Substitutions in an antibody Fv against a bacterial nucleotidyltransferase domain-containing protein

The starting design is an antibody Fv modelled against a mostly helical patch of a bacterial nucleotidyltransferase domain-containing protein. All structures and binding outcomes here are computed, not measured.

Target: MNTMPVSEVIEKVADVCKKNGVQRLDLFGSFATGTQTPTSDIDFVVYGCKDLLKLERDLESIDTLRKIDIFDYDSIKNPFLLEDIEKYGKQIY

Starting design: VH: EVQLVQSGAEVKKPGESLKISCKGSGYDFDLSLIGWVRQMPGKGLEWMGIIDVEESRIRYSPSFQGQVTISADKSITTAYLQWSSLKASDTAMYYCARRRNSDTRIYWGQGTLVTVSS VL: DIVMTQTPLSSPVTLGQPASISCRSSQSLGDEASEDMLSWLQQRPGQPPRLLIYDATNRFSGVPDRFSGSGAGTDFTLKISRVEAEDVGVYYCMQRKYLPWTFGGGTKVEIK

Predicted complex (target, then binder):
Amino acid sequence: MNTMPVSEVIEKVADVCKKNGVQRLDLFGSFATGTQTPTSDIDFVVYGCKDLLKLERDLESIDTLRKIDIFDYDSIKNPFLLEDIEKYGKQIY
Amino acid sequence: EVQLVQSGAEVKKPGESLKISCKGSGYDFDLSLIGWVRQMPGKGLEWMGIIDVEESRIRYSPSFQGQVTISADKSITTAYLQWSSLKASDTAMYYCARRRNSDTRIYWGQGTLVTVSS
Amino acid sequence: DIVMTQTPLSSPVTLGQPASISCRSSQSLGDEASEDMLSWLQQRPGQPPRLLIYDATNRFSGVPDRFSGSGAGTDFTLKISRVEAEDVGVYYCMQRKYLPWTFGGGTKVEIK
């Protein structure tokens, strides 16, 4: 449904991440900086994710039309992206 | 196989301009970080700056900011380092180094010797 | 900028004996969630640098097993278990976690 509030989507993502053993979760991208549009993807950074494919499958259960993009911190090699995450990310847990 | 081929040695006078090149192999050049490293005679290695080719983002190390220009041309898979006005203190070996965005390994060019003297 | 401090500056070694090189960073290069973003490079006389060890402990393809990397956080070590004549050169650590990337000052390994 198009009507699920973004705050509820974030809570559900956090719950799924915790069940998958994710040690830390950040909000990233436009929602972290307040530049989002009605069609913006919701970007997250996960720390300590052991099985990213399982996490991505589990996240599909969240009933939202917004695309949920997952950045796996442990596999990020680009120093510009790492810097952007550090500067603009907003830690959820 | 990753291969980086740099342009040949240069002998220049102070005040002249220079652009040296680093040609990479492979269709994934766009997915690379390309860096330039200076090694002054008898000295250690210094990062000068890097370019993220895909995003066209450049970060210079502070001592090189404003001293050189780093660029890349995706169509010919080549990165460049250039000076608008060389100084004698620019005499050094210059290496390019390439790393794919998804990789932790860095591959090095053979080096370009630049000699600046009157 | 992250300062990388290498010791010793010079390591003269008898053939067949071990060598140990230390690298200390001014800030941690890893955390609970990520590998330490430190590399070791070898520069033989007259040659460009080449990668030996990446992510603190991983030996690059084709690098002999007498080379090993260890450490975490701020303190890292490169060991050569038995130095051979071809191991003469300068060894650098390099951090890739923070921009700008920085090198250690180098350690010259030579045969005495």

Numbering is sequential along each chain. Binder residues are marked VH or VL, and unmarked residues belong to the target.

The target's helical P79 and F80 sit among VH L33, VH I50, VL L99 and VL W101. VH R57 and VH R59 also lie against F80, forming salt bridges with D84 and E83, respectively. In the preceding target loop, N78 hydrogen-bonds to VH D52 and VH N101, and the K77 backbone to VH R99. CDR-L1 reaches Y73 and L82. This design begins as the current lead.

VL A33, in CDR-L1, only grazes G48 and D74. True or false: the VL A33->M variant binds less tightly than the current lead.

Prediction: False; modelled binding is roughly equal. Methionine reaches Q23 on a target strand, apparently too small a gain to matter, and is not kept.

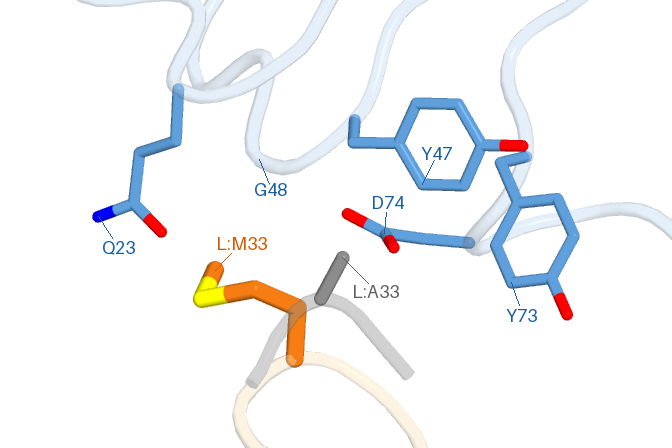
VL A33->M near Q23, G48 and D74, with the old side chain gray, the new one orange and target residues blue. These views use one predicted model apiece and draw its polar contacts as dashes; only those that persist from model to model count as bonds in the text.

VH R59, in CDR-H2, meets F80 and E83, while VL S34 rests against Y73. Judge the VH R59->D / VL S34->N variant: does binding drop?

Prediction: Yes, computed binding drops sharply, and the variant cannot be placed reliably. Aspartate may turn attraction to E83 into repulsion, though either substitution could contribute.

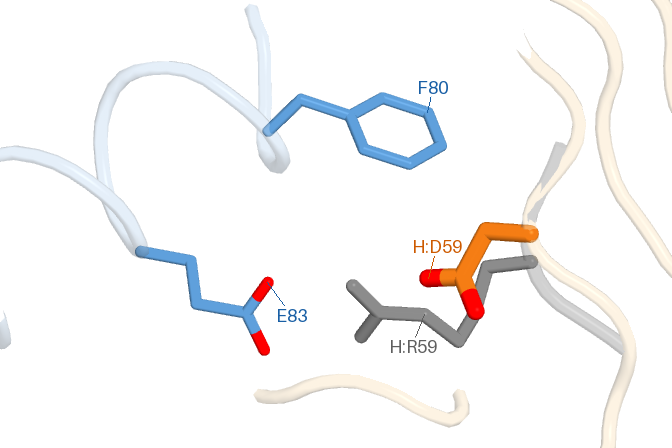
VH R59->D overlaid on the earlier pose, beside F80 and E83.

VH I50, in CDR-H2, lies against F80. Does VH I50->Y improve or worsen binding?

Prediction: It greatly worsens expected binding. No dependable pose emerges, but tyrosine is plausibly too bulky for the space beside F80.

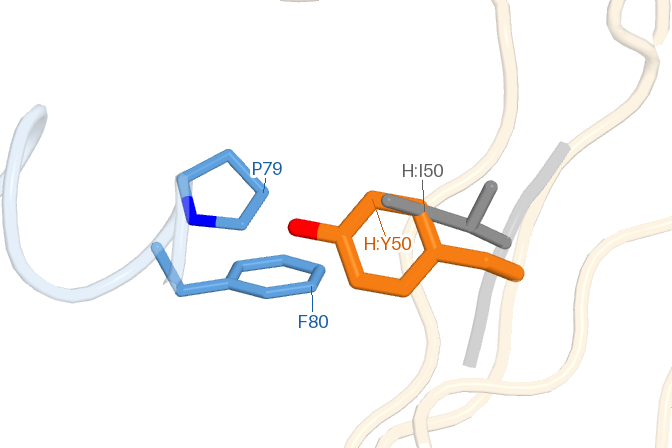
VH I50->Y overlaid on the earlier pose, beside P79 and F80.

VH R57 contacts F80 and D84, and VL A33 brushes G48 and D74. Say whether VH R57->N / VL A33->Q raises binding.

Prediction: It doesn't; predicted binding falls, and the new contacts are uncertain. Asparagine cannot keep the D84 salt bridge, a likely cost that cannot be separated from the glutamine's effect.

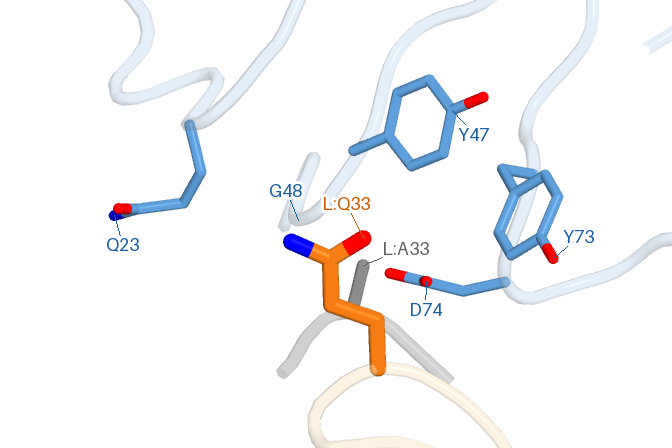
VL A33->Q near Q23, Y47, G48, Y73 and D74.

VH R57 bridges to D84 alongside F80, and VH R99, in CDR-H3, bonds to the K77 backbone. What does VH R57->F / VH R99->T do to affinity?

Prediction: It severely reduces modelled affinity, leaving no trustworthy pose. Losing both arginines' polar contacts may be responsible, but their shares are unknown.

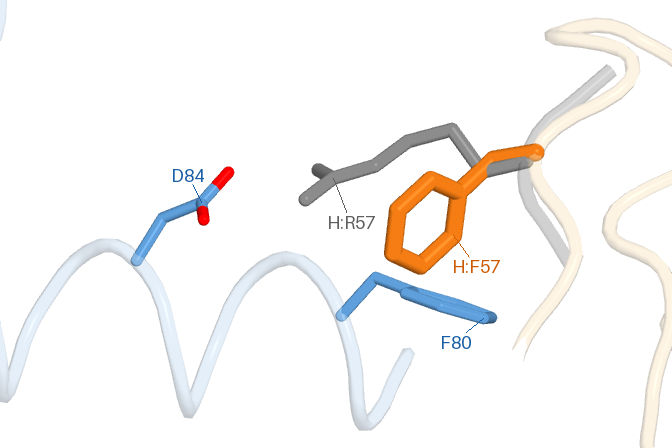
VH R57->F overlaid on the earlier pose, beside F80 and D84.

VH I50 touches F80, while VL D31, in CDR-L1, skims Y73. Does VH I50->V / VL D31->I compromise recognition?

Prediction: No, computed recognition is essentially unaffected. Valine still meets F80, suggesting that a smaller aliphatic residue fits, while isoleucine finds no stable partner. Elsewhere, VH N101 loses its N78 hydrogen bond, VL M37 shifts from L82 to K77, and VL E35 meets the like-charged D74.

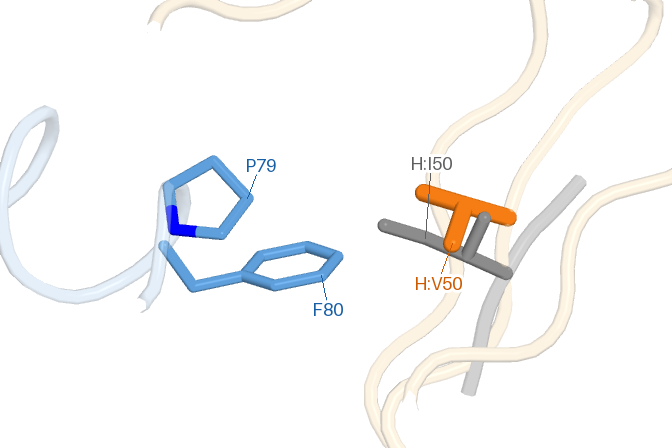
VH I50->V beside P79 and F80.

VH I58, in CDR-H2, hardly reaches F80, and VL M37, in CDR-L1, rests on L82. True or false: the VH I58->Y / VL M37->Y variant binds less tightly than the current lead.

Prediction: False; expected binding is about equal. Each tyrosine repeats its predecessor's contact, so the rings seem tolerated without adding much.

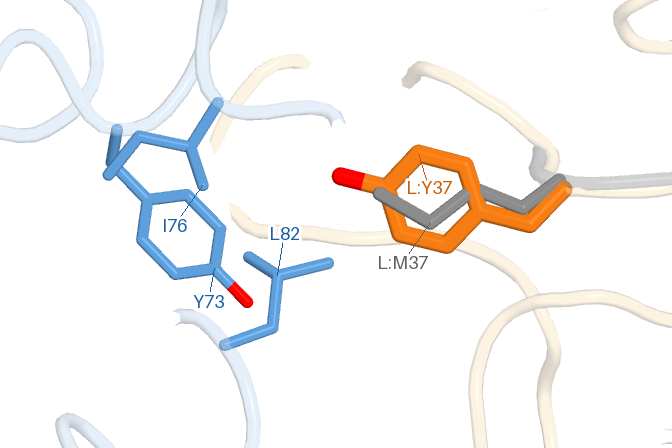
VL M37->Y near Y73, I76 and L82.

VL Y98, in CDR-L3, makes glancing contact with E86. Judge the VL Y98->F variant: does binding drop?

Prediction: No, modelled binding holds steady. Phenylalanine has no persistent contact and the bond from VH N101 to N78 disappears, suggesting that neither the hydroxyl nor that bond is essential. The starting design remains the current lead.

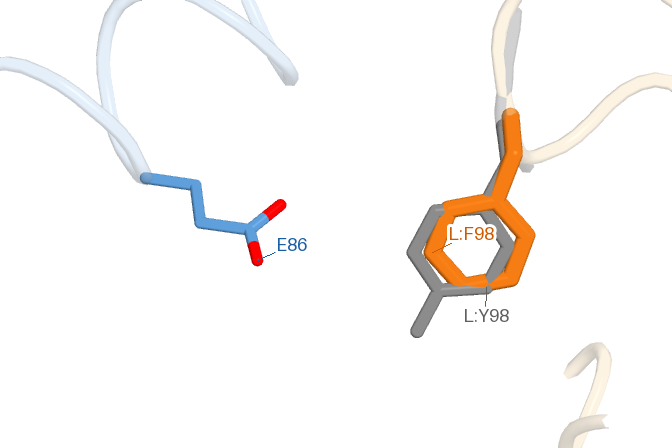
VL Y98->F beside E86.

VL A33 offers G48 and D74 only a light touch. Can you tell whether VL A33->F improves or worsens binding?

Prediction: It greatly improves predicted binding, and this variant becomes the current lead. The ring lies against Q23, Y47, G48 and Y73, and VL D31 gains a hydrogen bond to Y73. A broad, rigid aromatic face probably covers this patch as alanine and flexible methionine cannot.

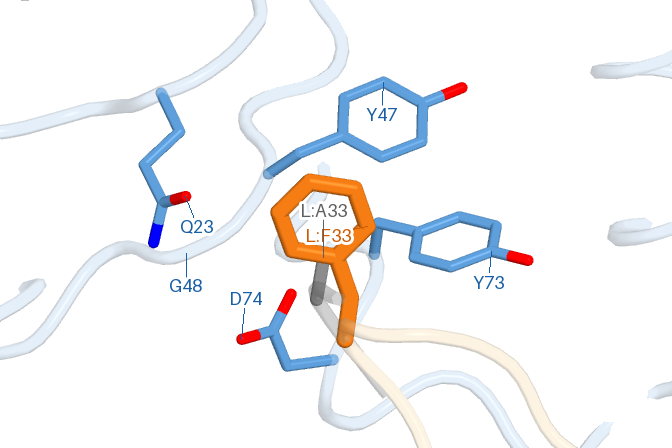
VL A33->F near Q23, Y47, G48, Y73 and D74.

VH L33, in CDR-H1, contacts P79 and F80; VH D52, in CDR-H2, touches F80 and bonds to N78. Say whether VH L33->I / VH D52->S raises binding.

Prediction: It doesn't; computed binding is flat, and the pair is not kept. Isoleucine retains only P79, and serine only F80. New hydrogen bonds to N78, from VH E55 and the VH N101 backbone, may compensate.

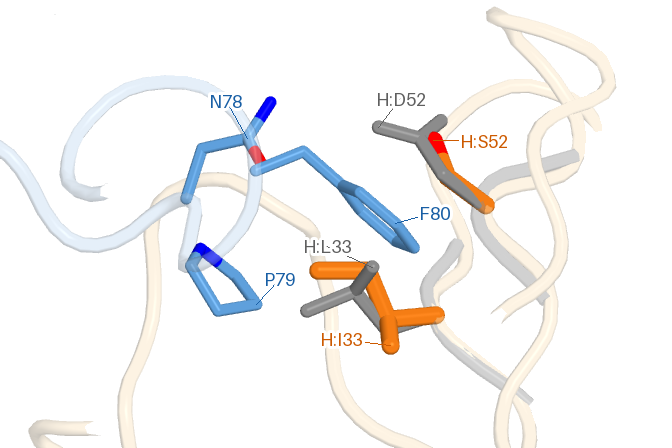
VH L33->I / VH D52->S beside N78, P79 and F80.

VH R99 bonds to the K77 backbone, while VL K97, in CDR-L3, has no consistent target contact. What does VH R99->Q / VL K97->R do to affinity?

Prediction: It raises expected affinity, and both substitutions join the current lead. Glutamine preserves the backbone bond, while the new arginine hydrogen-bonds to Y73 and lies against L82. VH L33 gains contact with N78 and VL M37 with K77, and VL R96 no longer holds its charge close to K77. Less positive charge around K77 and arginine's longer reach could both help; neither is tested alone.

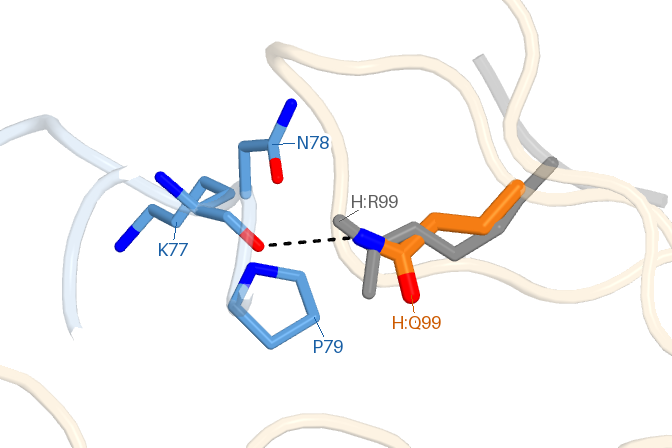
VH R99->Q beside K77, N78 and P79.

In CDR-H3, VH N101 hydrogen-bonds to N78 and VH D103 grazes K77. Does VH N101->E / VH D103->E compromise recognition?

Prediction: No, modelled recognition is about the same, and the current lead stands. VH E101 bonds to and rests against N78, while VH E103 still scarcely meets K77, so the longer side chains seem to add little.

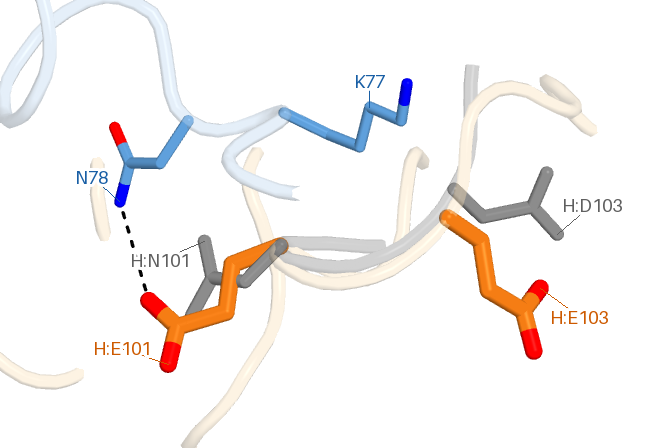
VH N101->E / VH D103->E beside K77 and N78.

VL L99, in CDR-L3, sits against P79 and F80. True or false: the VL L99->V variant binds less tightly than the current lead.

Prediction: False; computed binding is roughly equal, and leucine stays. Valine keeps both contacts, so a shorter hydrophobic residue appears sufficient. VH R57 gains a salt bridge with E83, while VL M37 leaves K77.

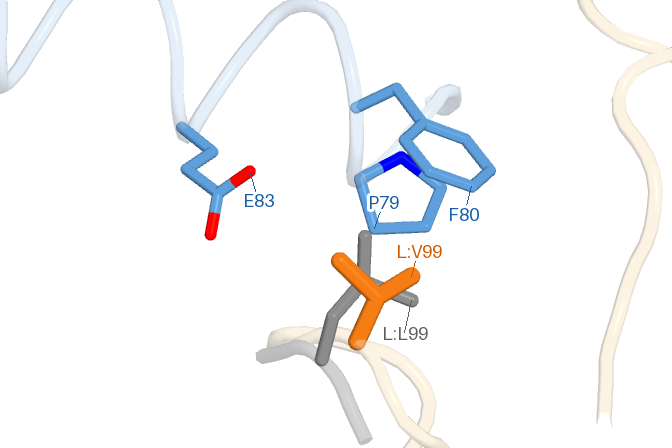
VL L99->V near P79, F80 and E83.

VH N101 supplies a hydrogen bond to N78. Judge the VH N101->Y variant: does binding drop?

Prediction: No, expected binding holds steady, and asparagine stays. Tyrosine merely brushes K77 and N78, and VL M37 loses contact with K77. The hydrogen bond again looks dispensable.

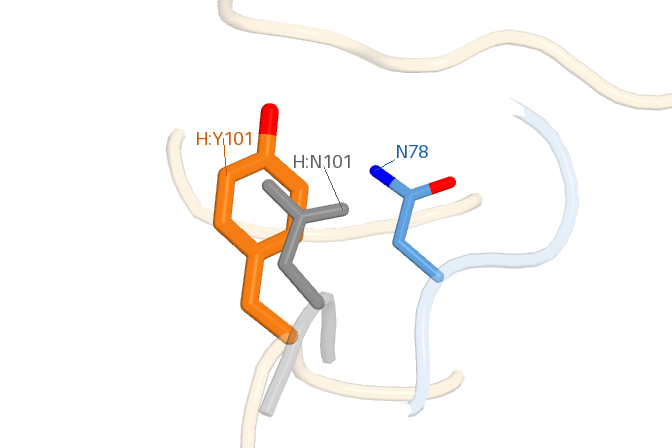
VH N101->Y beside N78.

In the current lead, VL W101 of CDR-L3 only just reaches P79. Does VL W101->F improve or worsen binding?

Prediction: It improves modelled binding and is carried forward. Phenylalanine settles against P79, VL R96 replaces VH Q99 in bonding to the K77 backbone, and VH L33 loses contact with N78 and F80. The smaller ring probably fits the proline more closely.

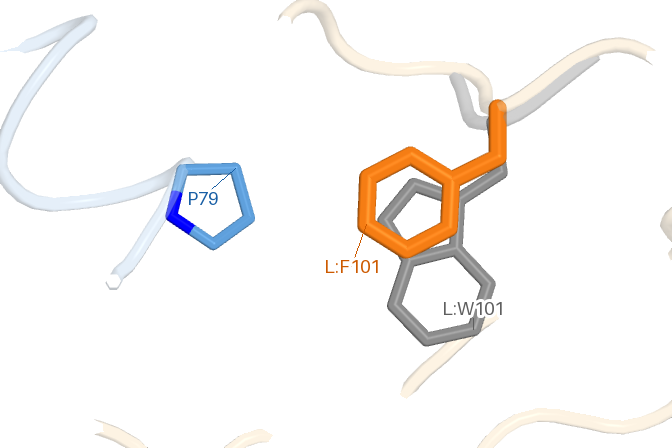
VL W101->F beside P79.

VH E55, in CDR-H2, has no regular target partner. Say whether VH E55->T raises binding.

Prediction: It doesn't; predicted binding is flat, and the current lead is unchanged. Threonine also makes no lasting contact, which likely explains the indifference.

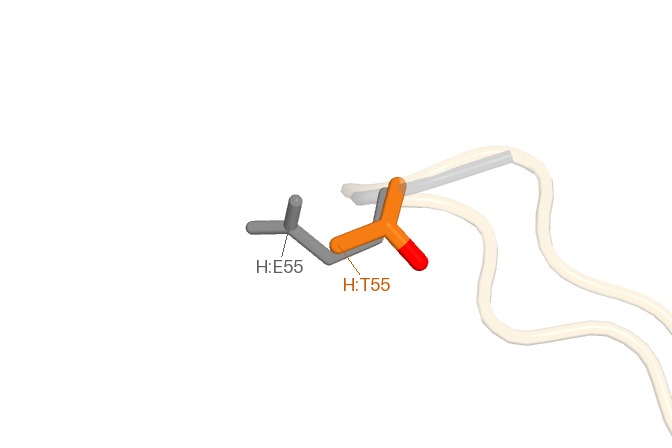
VH E55->T, with no target residue close enough to draw.

VL F33 covers Q23, Y47, G48, Y73 and D74. What does VL F33->K do to affinity?

Prediction: It reduces computed affinity. Lysine touches Y73 and hydrogen-bonds to the backbones of Y73, D74 and I76. VL E32 gains a salt bridge with R24 and contact with Y47 and Y73, while VL D31 loses Y73. These gains apparently cannot replace the ring's packing, perhaps because polar groups must shed water to pair up.

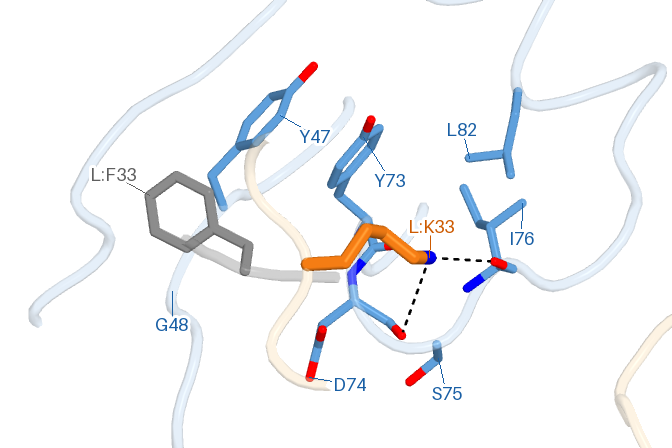
VL F33->K near Y47, Y73, D74 and I76.

VL F33 spans the patch around Y47 and Y73, and VL F101 rests on P79. Does VL F33->A / VL F101->T compromise recognition?

Prediction: Yes, modelled recognition is compromised. Alanine retains only Y47 and Y73, threonine has no stable contact, and VH L33 slips from P79 to N78. The K77 backbone bond passes from VL R96 back to VH Q99. Lost aromatic packing at either site or both is the likely cause.

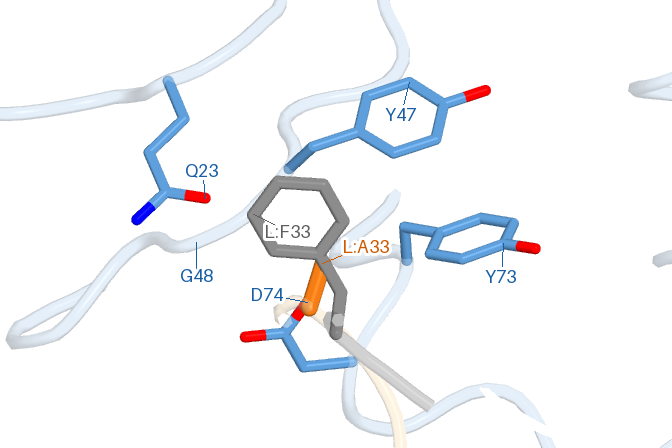
VL F33->A near Q23, Y47, G48, Y73 and D74.

The best design overall carries VH R99->Q / VL A33->F / VL K97->R / VL W101->F and is predicted to bind far better than the start.

Final design: VH: EVQLVQSGAEVKKPGESLKISCKGSGYDFDLSLIGWVRQMPGKGLEWMGIIDVEESRIRYSPSFQGQVTISADKSITTAYLQWSSLKASDTAMYYCARQRNSDTRIYWGQGTLVTVSS VL: DIVMTQTPLSSPVTLGQPASISCRSSQSLGDEFSEDMLSWLQQRPGQPPRLLIYDATNRFSGVPDRFSGSGAGTDFTLKISRVEAEDVGVYYCMQRRYLPFTFGGGTKVEIK

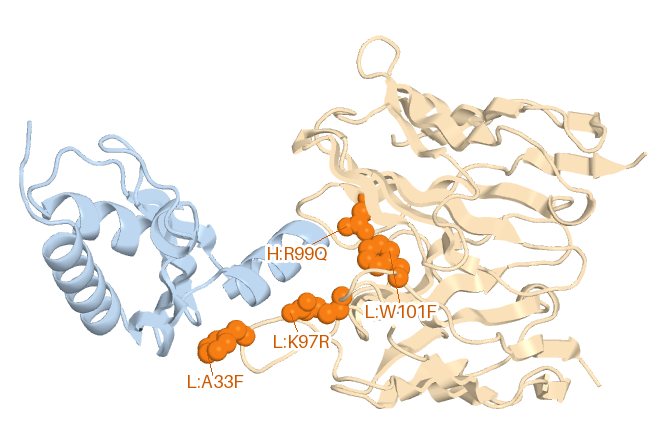
The final complex, with the target pale blue, the binder pale orange and side chains that differ from the start as orange spheres.

Against this target, the predictions favor phenylalanine at VL 33 to cover the patch around Y47 and Y73, and phenylalanine over tryptophan at VL 101 to meet P79. Around P79 and F80 they favor aliphatic side chains at VH 33, VH 50 and VL 99, with arginines at VH 57 and VH 59 to pair with D84 and E83. Near the K77 loop and L82, they prefer glutamine at VH 99 together with arginine at VL 97.

The predictions argue against tyrosine at VH 50 and lysine or alanine at VL 33. Every variant that replaces VH R57 or VH R59 also fares worse, although each carries a second substitution. VH 55, VH 101 and VL 98 tolerate the replacements tried without benefit. Overall, closely fitted nonpolar surfaces, flanked by complementary charges, appear to count for more here than extra hydrogen bonds.